Q: The target is gas vesicle protein GvpR from Priestia: MKVAEIMESVTDFFKEHVAPPHRIISYESIQNGGWKITLEAFEEQEYMRRYAKDELLGIYEVLVNKQHNITSFSRTSLRYRSSPAEK

The starting minibinder is: NADYSAEFDEGEDYASALYRFDDGASFRVTFYKDDDGEVEVELDFENADEFLRELAEEKANEVYENISDPDALSDAIWEFAYLVDDIKEEYENQ

This is the structural model for those sequences.
Amino acid sequence: MKVAEIMESVTDFFKEHVAPPHRIISYESIQNGGWKITLEAFEEQEYMRRYAKDELLGIYEVLVNKQHNITSFSRTSLRYRSSPAEK
Amino acid sequence: NADYSAEFDEGEDYASALYRFDDGASFRVTFYKDDDGEVEVELDFENADEFLRELAEEKANEVYENISDPDALSDAIWEFAYLVDDIKEEYENQ
Repeated sequence: MKVAEIMESVTDFFKEHVAPPHRIISYESIQNGGWKITLEAFEEQEYMRRYAKDELLGIYEVLVNKQHNITSFSRTSLRYRSSPAEK
Repeated sequence: NADYSAEFDEGEDYASALYRFDDGASFRVTFYKDDDGEVEVELDFENADEFLRELAEEKANEVYENISDPDALSDAIWEFAYLVDDIKEEYENQ
């Protein structure tokens, strides 16, 4: 199974259940065959589109097991899209 | 169960991905537009043997030769991402 297909699955999960995804920032394999994925997603997208000059991005860490199921996710930070990404 | 990581970065005229393997080898592939607006590909290696270098260059050139939209460099990075598991498998089996 290609890693890119796993990333598409995570992106689809965010689209349906969490927040509209913007892009994958990174991923790394972890022990036992799973993956840790860091991605950006739009926060309050409709509000920001209507009332703000900028977009708000949430930075999420997502864990995926070797069966390619998402086991957890959490937002670790926020940034405005016009600002440089923090590392 | 090969362990590796990827880190993506992009700007107005470039898209890149940094891949790190558990043995300490790493490479960055970058697709960018040069001063003439033409797409170029560049790879930077660290701790990589000749086999990994040639293999990564081969796969990067496959993506490079099939770029249809010079304004969609992130697509090239994701096409390359589809090949990385093949790179890893061949690298492990050398």

Every structure and binding outcome here is computed, not measured.

How does the binder mutant with Glu7Asp and Asp85Ser stack up against the start?

A: Far behind it in predicted binding. In the starting binder, Glu7 rests against target Ser26, while Asp85 touches target Val3 and hydrogen-bonds to its backbone. The mutant has no reliable docked structure, and neither mutation can be blamed alone.

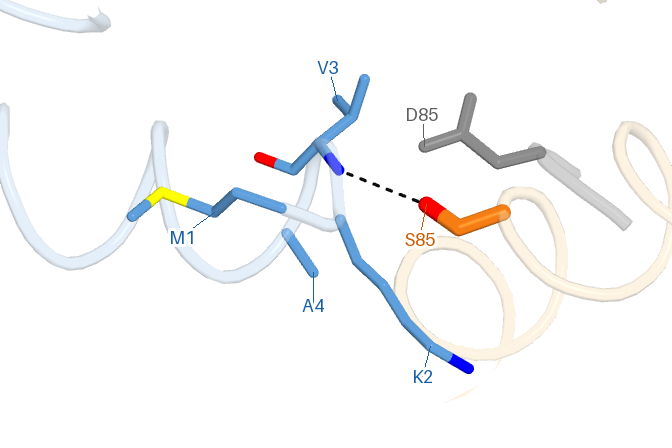
Asp85Ser near target Lys2 and Val3, with the old side chain gray, the new one orange and target residues blue. Each close-up shows one of several predicted models, with close polar atoms joined by dashes; the description keeps to bonds found in a majority of the models.

Q: Is Ala6Gln with Tyr82Phe expected to enhance or reduce affinity?

A: It is expected to reduce it sharply. Binder Ala6 pairs backbones with target Tyr27, and binder Tyr82 lies against target Lys2, Ala4 and Glu5 while hydrogen-bonding to Glu8. Glutamine may crowd the strand pairing, but the mutant's placement is too uncertain to tell.

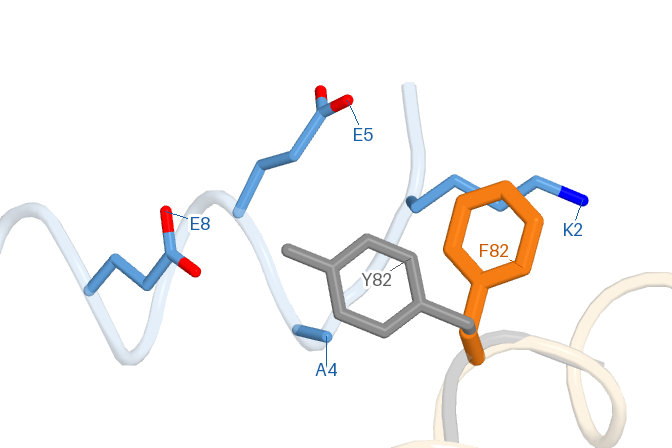
Tyr82Phe laid onto the earlier pose, beside target Lys2, Ala4, Glu5 and Glu8.

Q: Do Asp3Gly and Tyr82Ser make the binder stick better?

A: Yes, predicted binding improves, and this becomes the working design. Loop position 3 only grazes target Ser29 either way. Ser82 keeps a backbone hydrogen bond with target Lys2 but loses tyrosine's other contacts, so the contacts don't explain the gain.

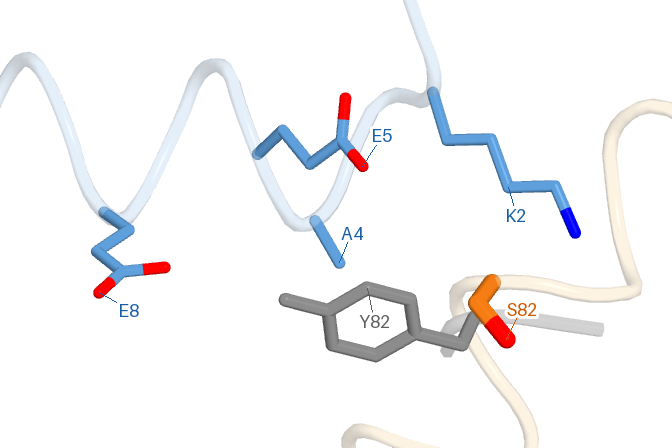
Tyr82Ser beside target Lys2, Ala4, Glu5 and Glu8.

Q: What is the net effect of adding Glu7Leu and Ala81Leu?

A: A large predicted loss, with no convincing complex. Binder Glu7 lies against target Ser26, and Ala81, in the binder's second helix, just brushes target Tyr27. Leucine may be too bulky at 81, though the lost charge at 7 could also matter.

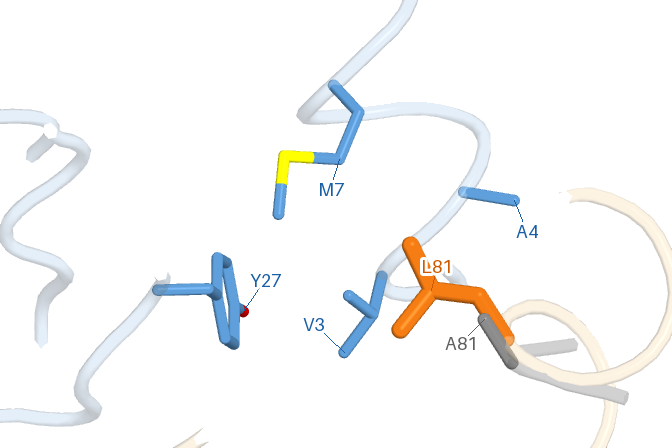
Ala81Leu near target Val3, Ala4, Met7 and Tyr27.

Q: How does Ser82Trp with Lys88Val compare with the working design?

A: It is predicted to come out ahead, and both mutations carry forward. Trp82 keeps serine's backbone hydrogen bond and spreads over target Lys2, Ala4 and Glu5, while binder Asp85 gains contact with that lysine. Position 88 makes no lasting target contact either way, so the broad indole ring is the likelier contributor, though it isn't tested alone.

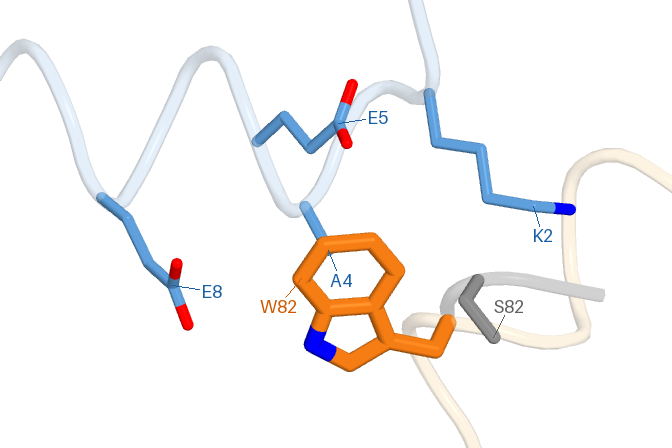
Ser82Trp beside target Lys2, Ala4, Glu5 and Glu8.

Q: Should Tyr4Phe with Phe8Ile raise or lower affinity?

A: It is expected to lower it greatly. Both sit in the binder's first strand. Phe4 still touches target Tyr27 and Trp35 and adds Val3, but lacks the hydrogen bond to Tyr27, which binder Tyr19 now bonds to. Ile8 holds target Ile25 but loses Arg23, Ile24 and Tyr27, suggesting it cannot match a ring's reach.

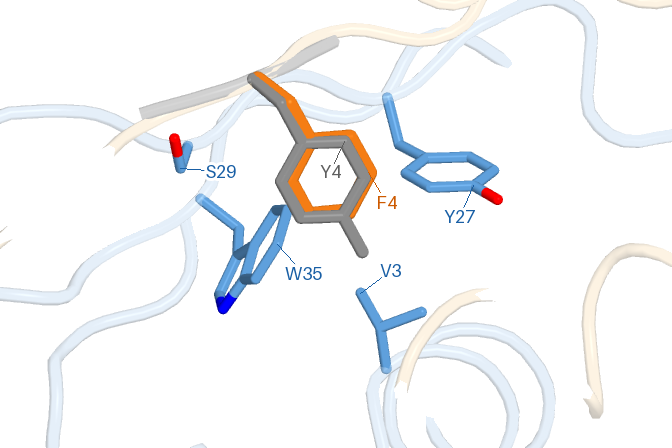
Tyr4Phe among target Val3, Tyr27, Ser29 and Trp35.

Q: Does the binder hold on better with Phe8Val and Asp85Glu?

A: No, modelled binding is much worse, and no dependable arrangement emerges. Binder Phe8 covers target Ile24, Ile25 and Tyr27, and binder Asp85 bonds to the backbone of target Val3. Valine may cover too little, and the longer glutamate may misplace its carboxylate.

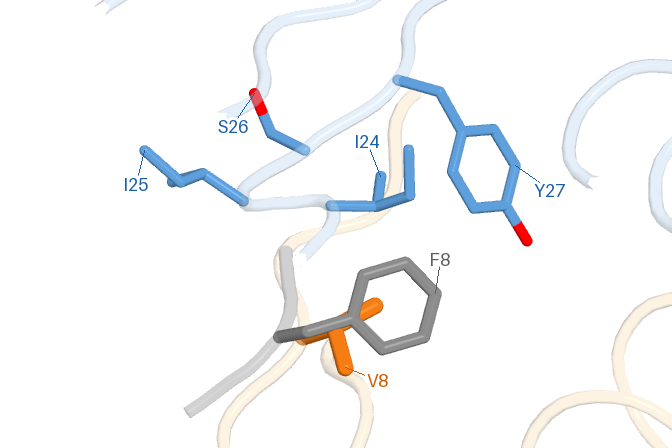
Phe8Val beside target Ile24, Ile25, Ser26 and Tyr27.

Q: What does Arg53Gln do to binding overall?

A: It has essentially no predicted effect and isn't kept. Neither side chain at this position in the binder's first helix makes steady contact with the target.

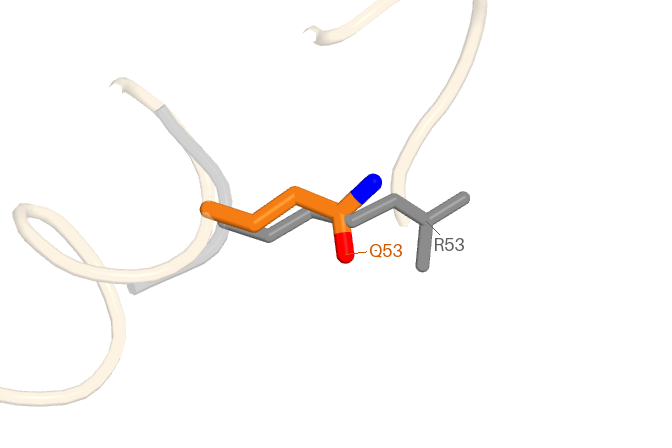
Arg53Gln, with no target residue close enough to draw.

Q: Where does Asp85Pro stand against the working design?

A: Far behind in the prediction, without a trustworthy binding mode. Aspartate touches target Lys2 and Val3 and bonds to the latter's backbone. Proline's side chain cannot make that bond and probably distorts the binder's second helix.

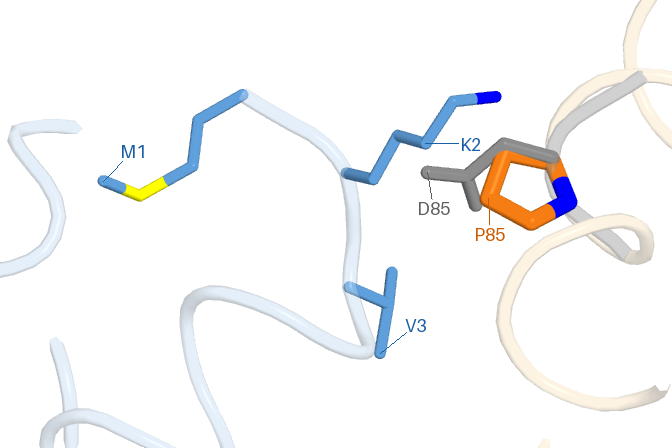
Asp85Pro laid onto the earlier pose, near target Met1, Lys2 and Val3.

Q: Is Phe8Val with Trp82Lys likely to strengthen or weaken binding?

A: It is expected to weaken it substantially. Val8 retains only the backbone pairing with target Ile25, and Lys82 merely skims target Ala4. Both aromatic contact patches disappear, and binder Asp85 stops packing against target Val3. Lysine may also be repelled by target Lys2.

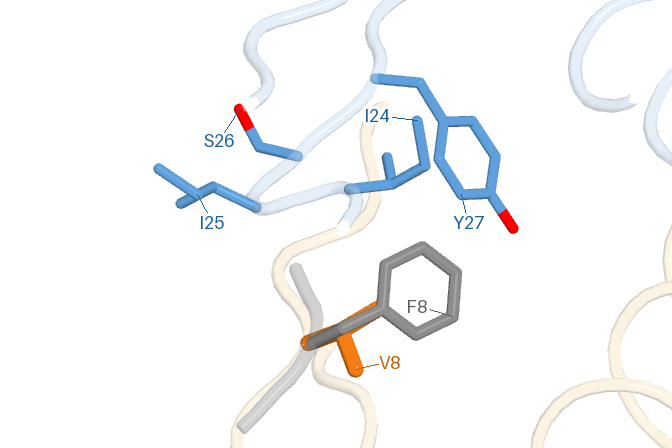
Phe8Val alongside target Ile24, Ile25, Ser26 and Tyr27.

Q: Does Asp85Tyr give a tighter grip?

A: No, predicted binding is far worse. The binder docks differently, with Tyr85 leaving target Lys2 and Val3 for Ala19, Glu43 and the Glu44 backbone. This suggests the original site suits a small carboxylate better than a large ring.

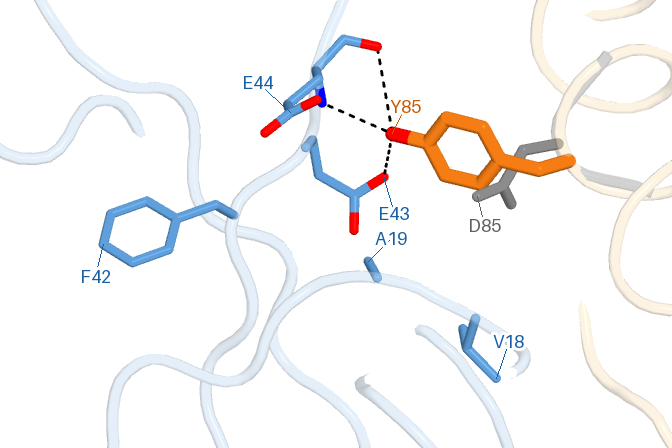
Asp85Tyr with the old binder laid onto the new pose, near target Ala19, Glu43 and Glu44.

Q: What is the net result of Ala81Val?

A: A large predicted gain, making this the working design. Alanine hardly reaches target Ala4, whereas valine packs against it, plausibly filling a small gap. Binder Phe8 also gains contact with target Ser26. The improvement comes although binder Trp78 loses target Ala4 and binder Asp86 loses its salt bridge to target Lys2.

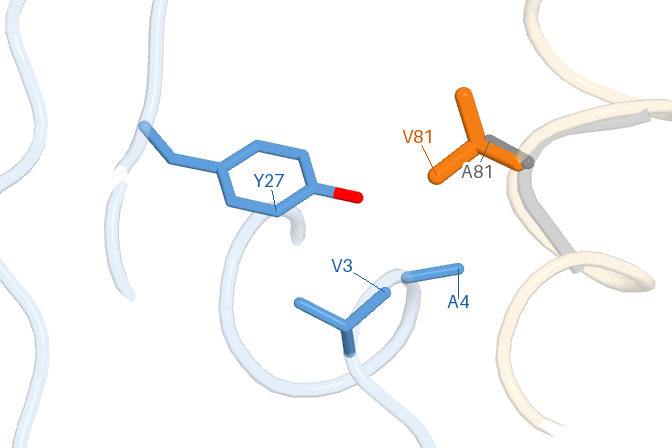
Ala81Val near target Val3, Ala4 and Tyr27.

Q: How does Tyr4Glu with Asp85Leu stack up?

A: Far behind in predicted binding, with no settled placement. Binder Tyr4 lies against target Tyr27 and Trp35, an aromatic surface that probably suits glutamate poorly. Leucine, meanwhile, cannot reproduce aspartate's hydrogen bond to target Val3.

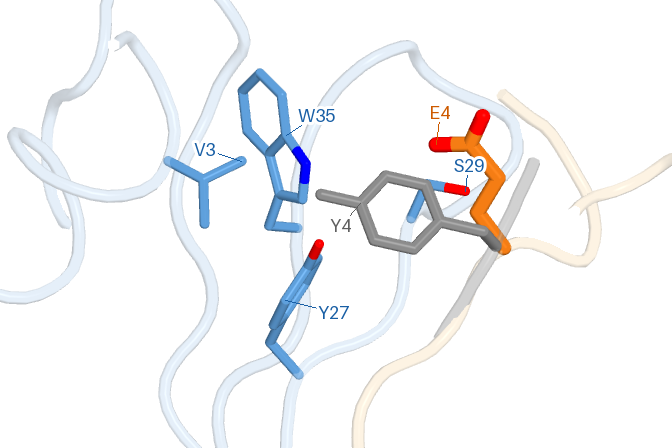
Tyr4Glu among target Val3, Tyr27, Ser29 and Trp35.

Q: Would Ala17Leu enhance or reduce affinity?

A: A steep reduction is expected. Neither residue at this second-strand position steadily touches the target, yet contacts shift elsewhere: binder Tyr4 loses its hydrogen bond to target Tyr27, and binder Phe8 gains target Met7. The added bulk may disturb the binder's own packing.

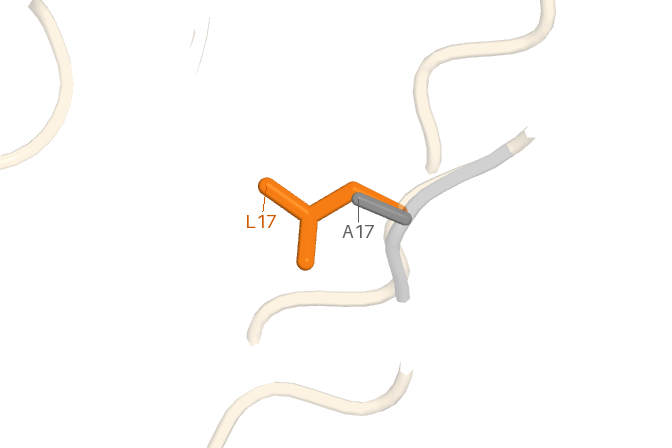
Ala17Leu, with no target residue near enough to show.

Q: Does Tyr19Glu help the binder stick?

A: No, computed binding is much worse, and the complex becomes uncertain. Tyr19, on the binder's second strand, hydrogen-bonds to target Tyr27. Glutamate is shorter and charged, so it may neither reach that partner nor replace the ring's packing.

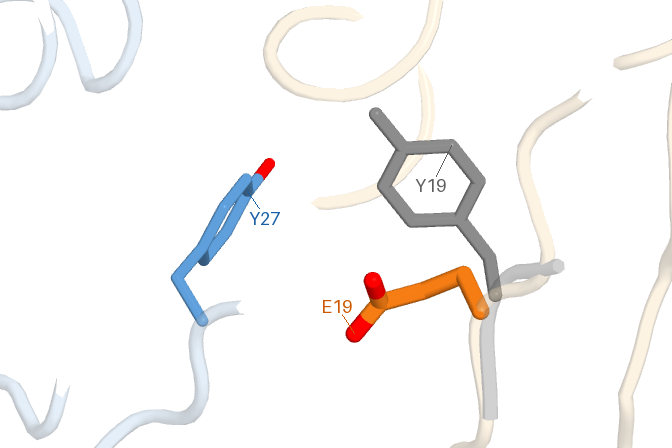
Tyr19Glu laid onto the earlier pose, beside target Tyr27.

Q: On balance, what do Val81Phe and Trp82Tyr do?

A: They bring a large predicted loss and no reliable docking. Binder Val81 and Trp82 both meet target Ala4, with the tryptophan also covering target Lys2 and Glu5. Since tyrosine at 82 docks in the starting design, crowding by Phe81 is the stronger suspect.

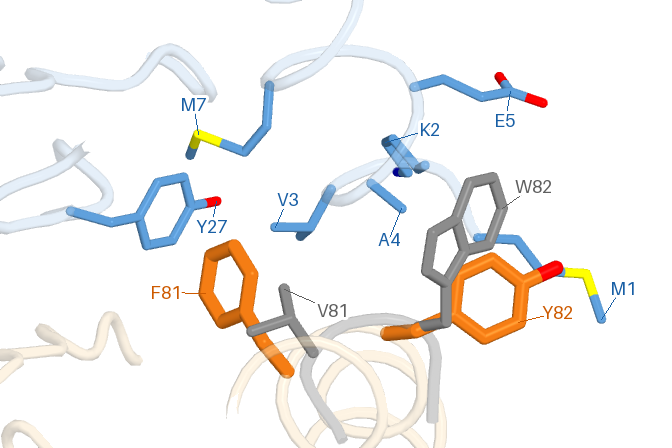
Val81Phe and Trp82Tyr near target Lys2, Ala4, Glu5 and Tyr27.

Q: How does Ala2His fare against the working design?

A: Roughly level in predicted binding, so alanine stays. This binder loop residue only brushes target Ser29, and histidine finds no lasting contact.

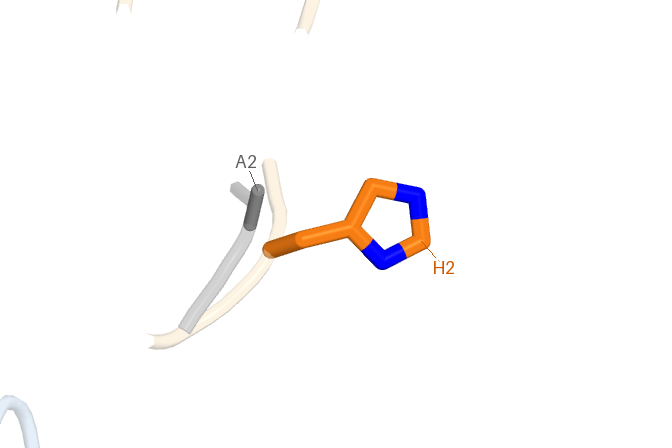
Ala2His, with no target residue within drawing distance.

Q: Is Phe8Tyr with Glu10Asp expected to raise or lower affinity?

A: It is expected to lower it greatly, leaving no credible complex. Binder Phe8 lies along target Ile24 through Tyr27, while binder Glu10 scarcely reaches target Arg23. A hydroxyl may be costly on that largely nonpolar patch, but the two effects aren't separated.

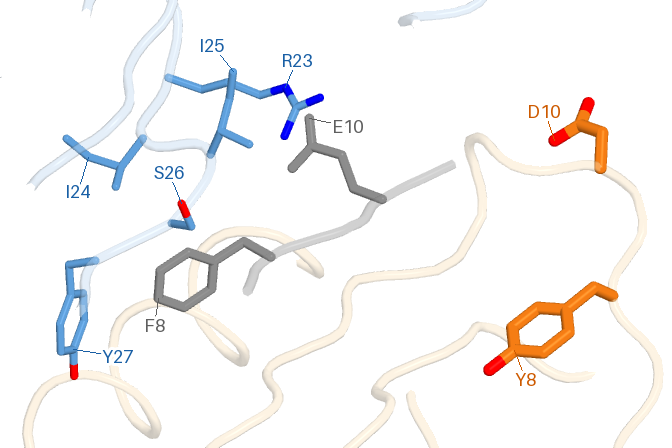
Phe8Tyr and Glu10Asp laid onto the earlier pose, along target Arg23 through Tyr27.

Q: Do Glu7Ala and Phe8Ile improve the hold?

A: No, predicted binding is far worse, and the docking is unresolved. Binder Glu7 now only grazes target Ile25 and Ser26, so losing the broad packing of binder Phe8 seems the likelier cause.

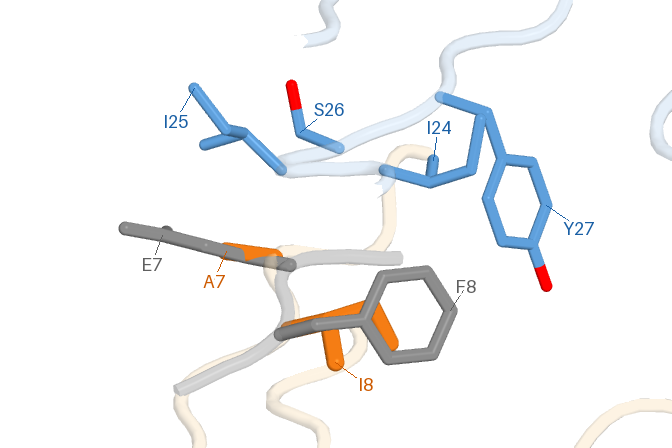
Glu7Ala and Phe8Ile beside target Ile24 through Tyr27.

Q: Which design is best overall?

A: The one carrying Asp3Gly, Ala81Val, Tyr82Trp and Lys88Val, which has a confidently modelled interface and is predicted to bind far better than the start: NAGYSAEFDEGEDYASALYRFDDGASFRVTFYKDDDGEVEVELDFENADEFLRELAEEKANEVYENISDPDALSDAIWEFVWLVDDIVEEYENQ

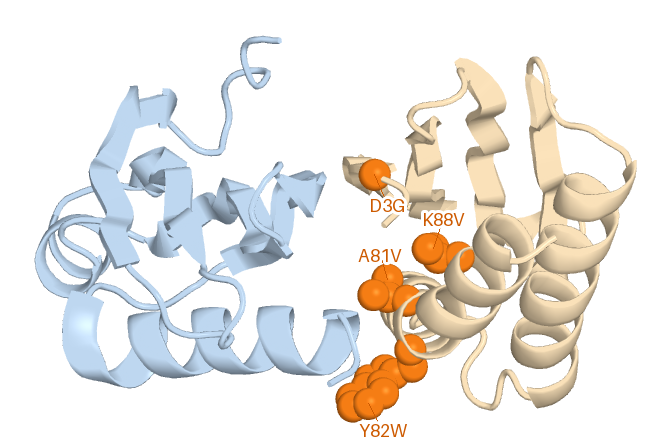
The final complex, with the target pale blue, the binder pale orange and side chains that differ from the start as orange spheres.

Q: What does this target want from a binder?

A: The predictions favor a binder strand whose backbone pairs, through Tyr4, Ala6 and Phe8, with target Ser29, Tyr27 and Ile25. Aromatic side chains surround that pairing: binder Tyr4 against target Tyr27 and Trp35, binder Phe8 across target Ile24 through Tyr27, and binder Tyr19 hydrogen-bonded to target Tyr27.

On the binder's second helix, they favor Trp78 against target Met7, Glu8 and Ile24, a compact valine at 81 against target Ala4, a broad tryptophan at 82 over target Lys2, Ala4 and Glu5, and a short aspartate at 85 bonded to the backbone of target Val3.

They disfavor leucine at binder position 17, glutamate at 19 and every mutant that replaces Asp85. Replacing binder Tyr4, Ala6, Glu7 or Phe8, or going larger than valine at 81, also looks risky, though that evidence comes only from paired mutations.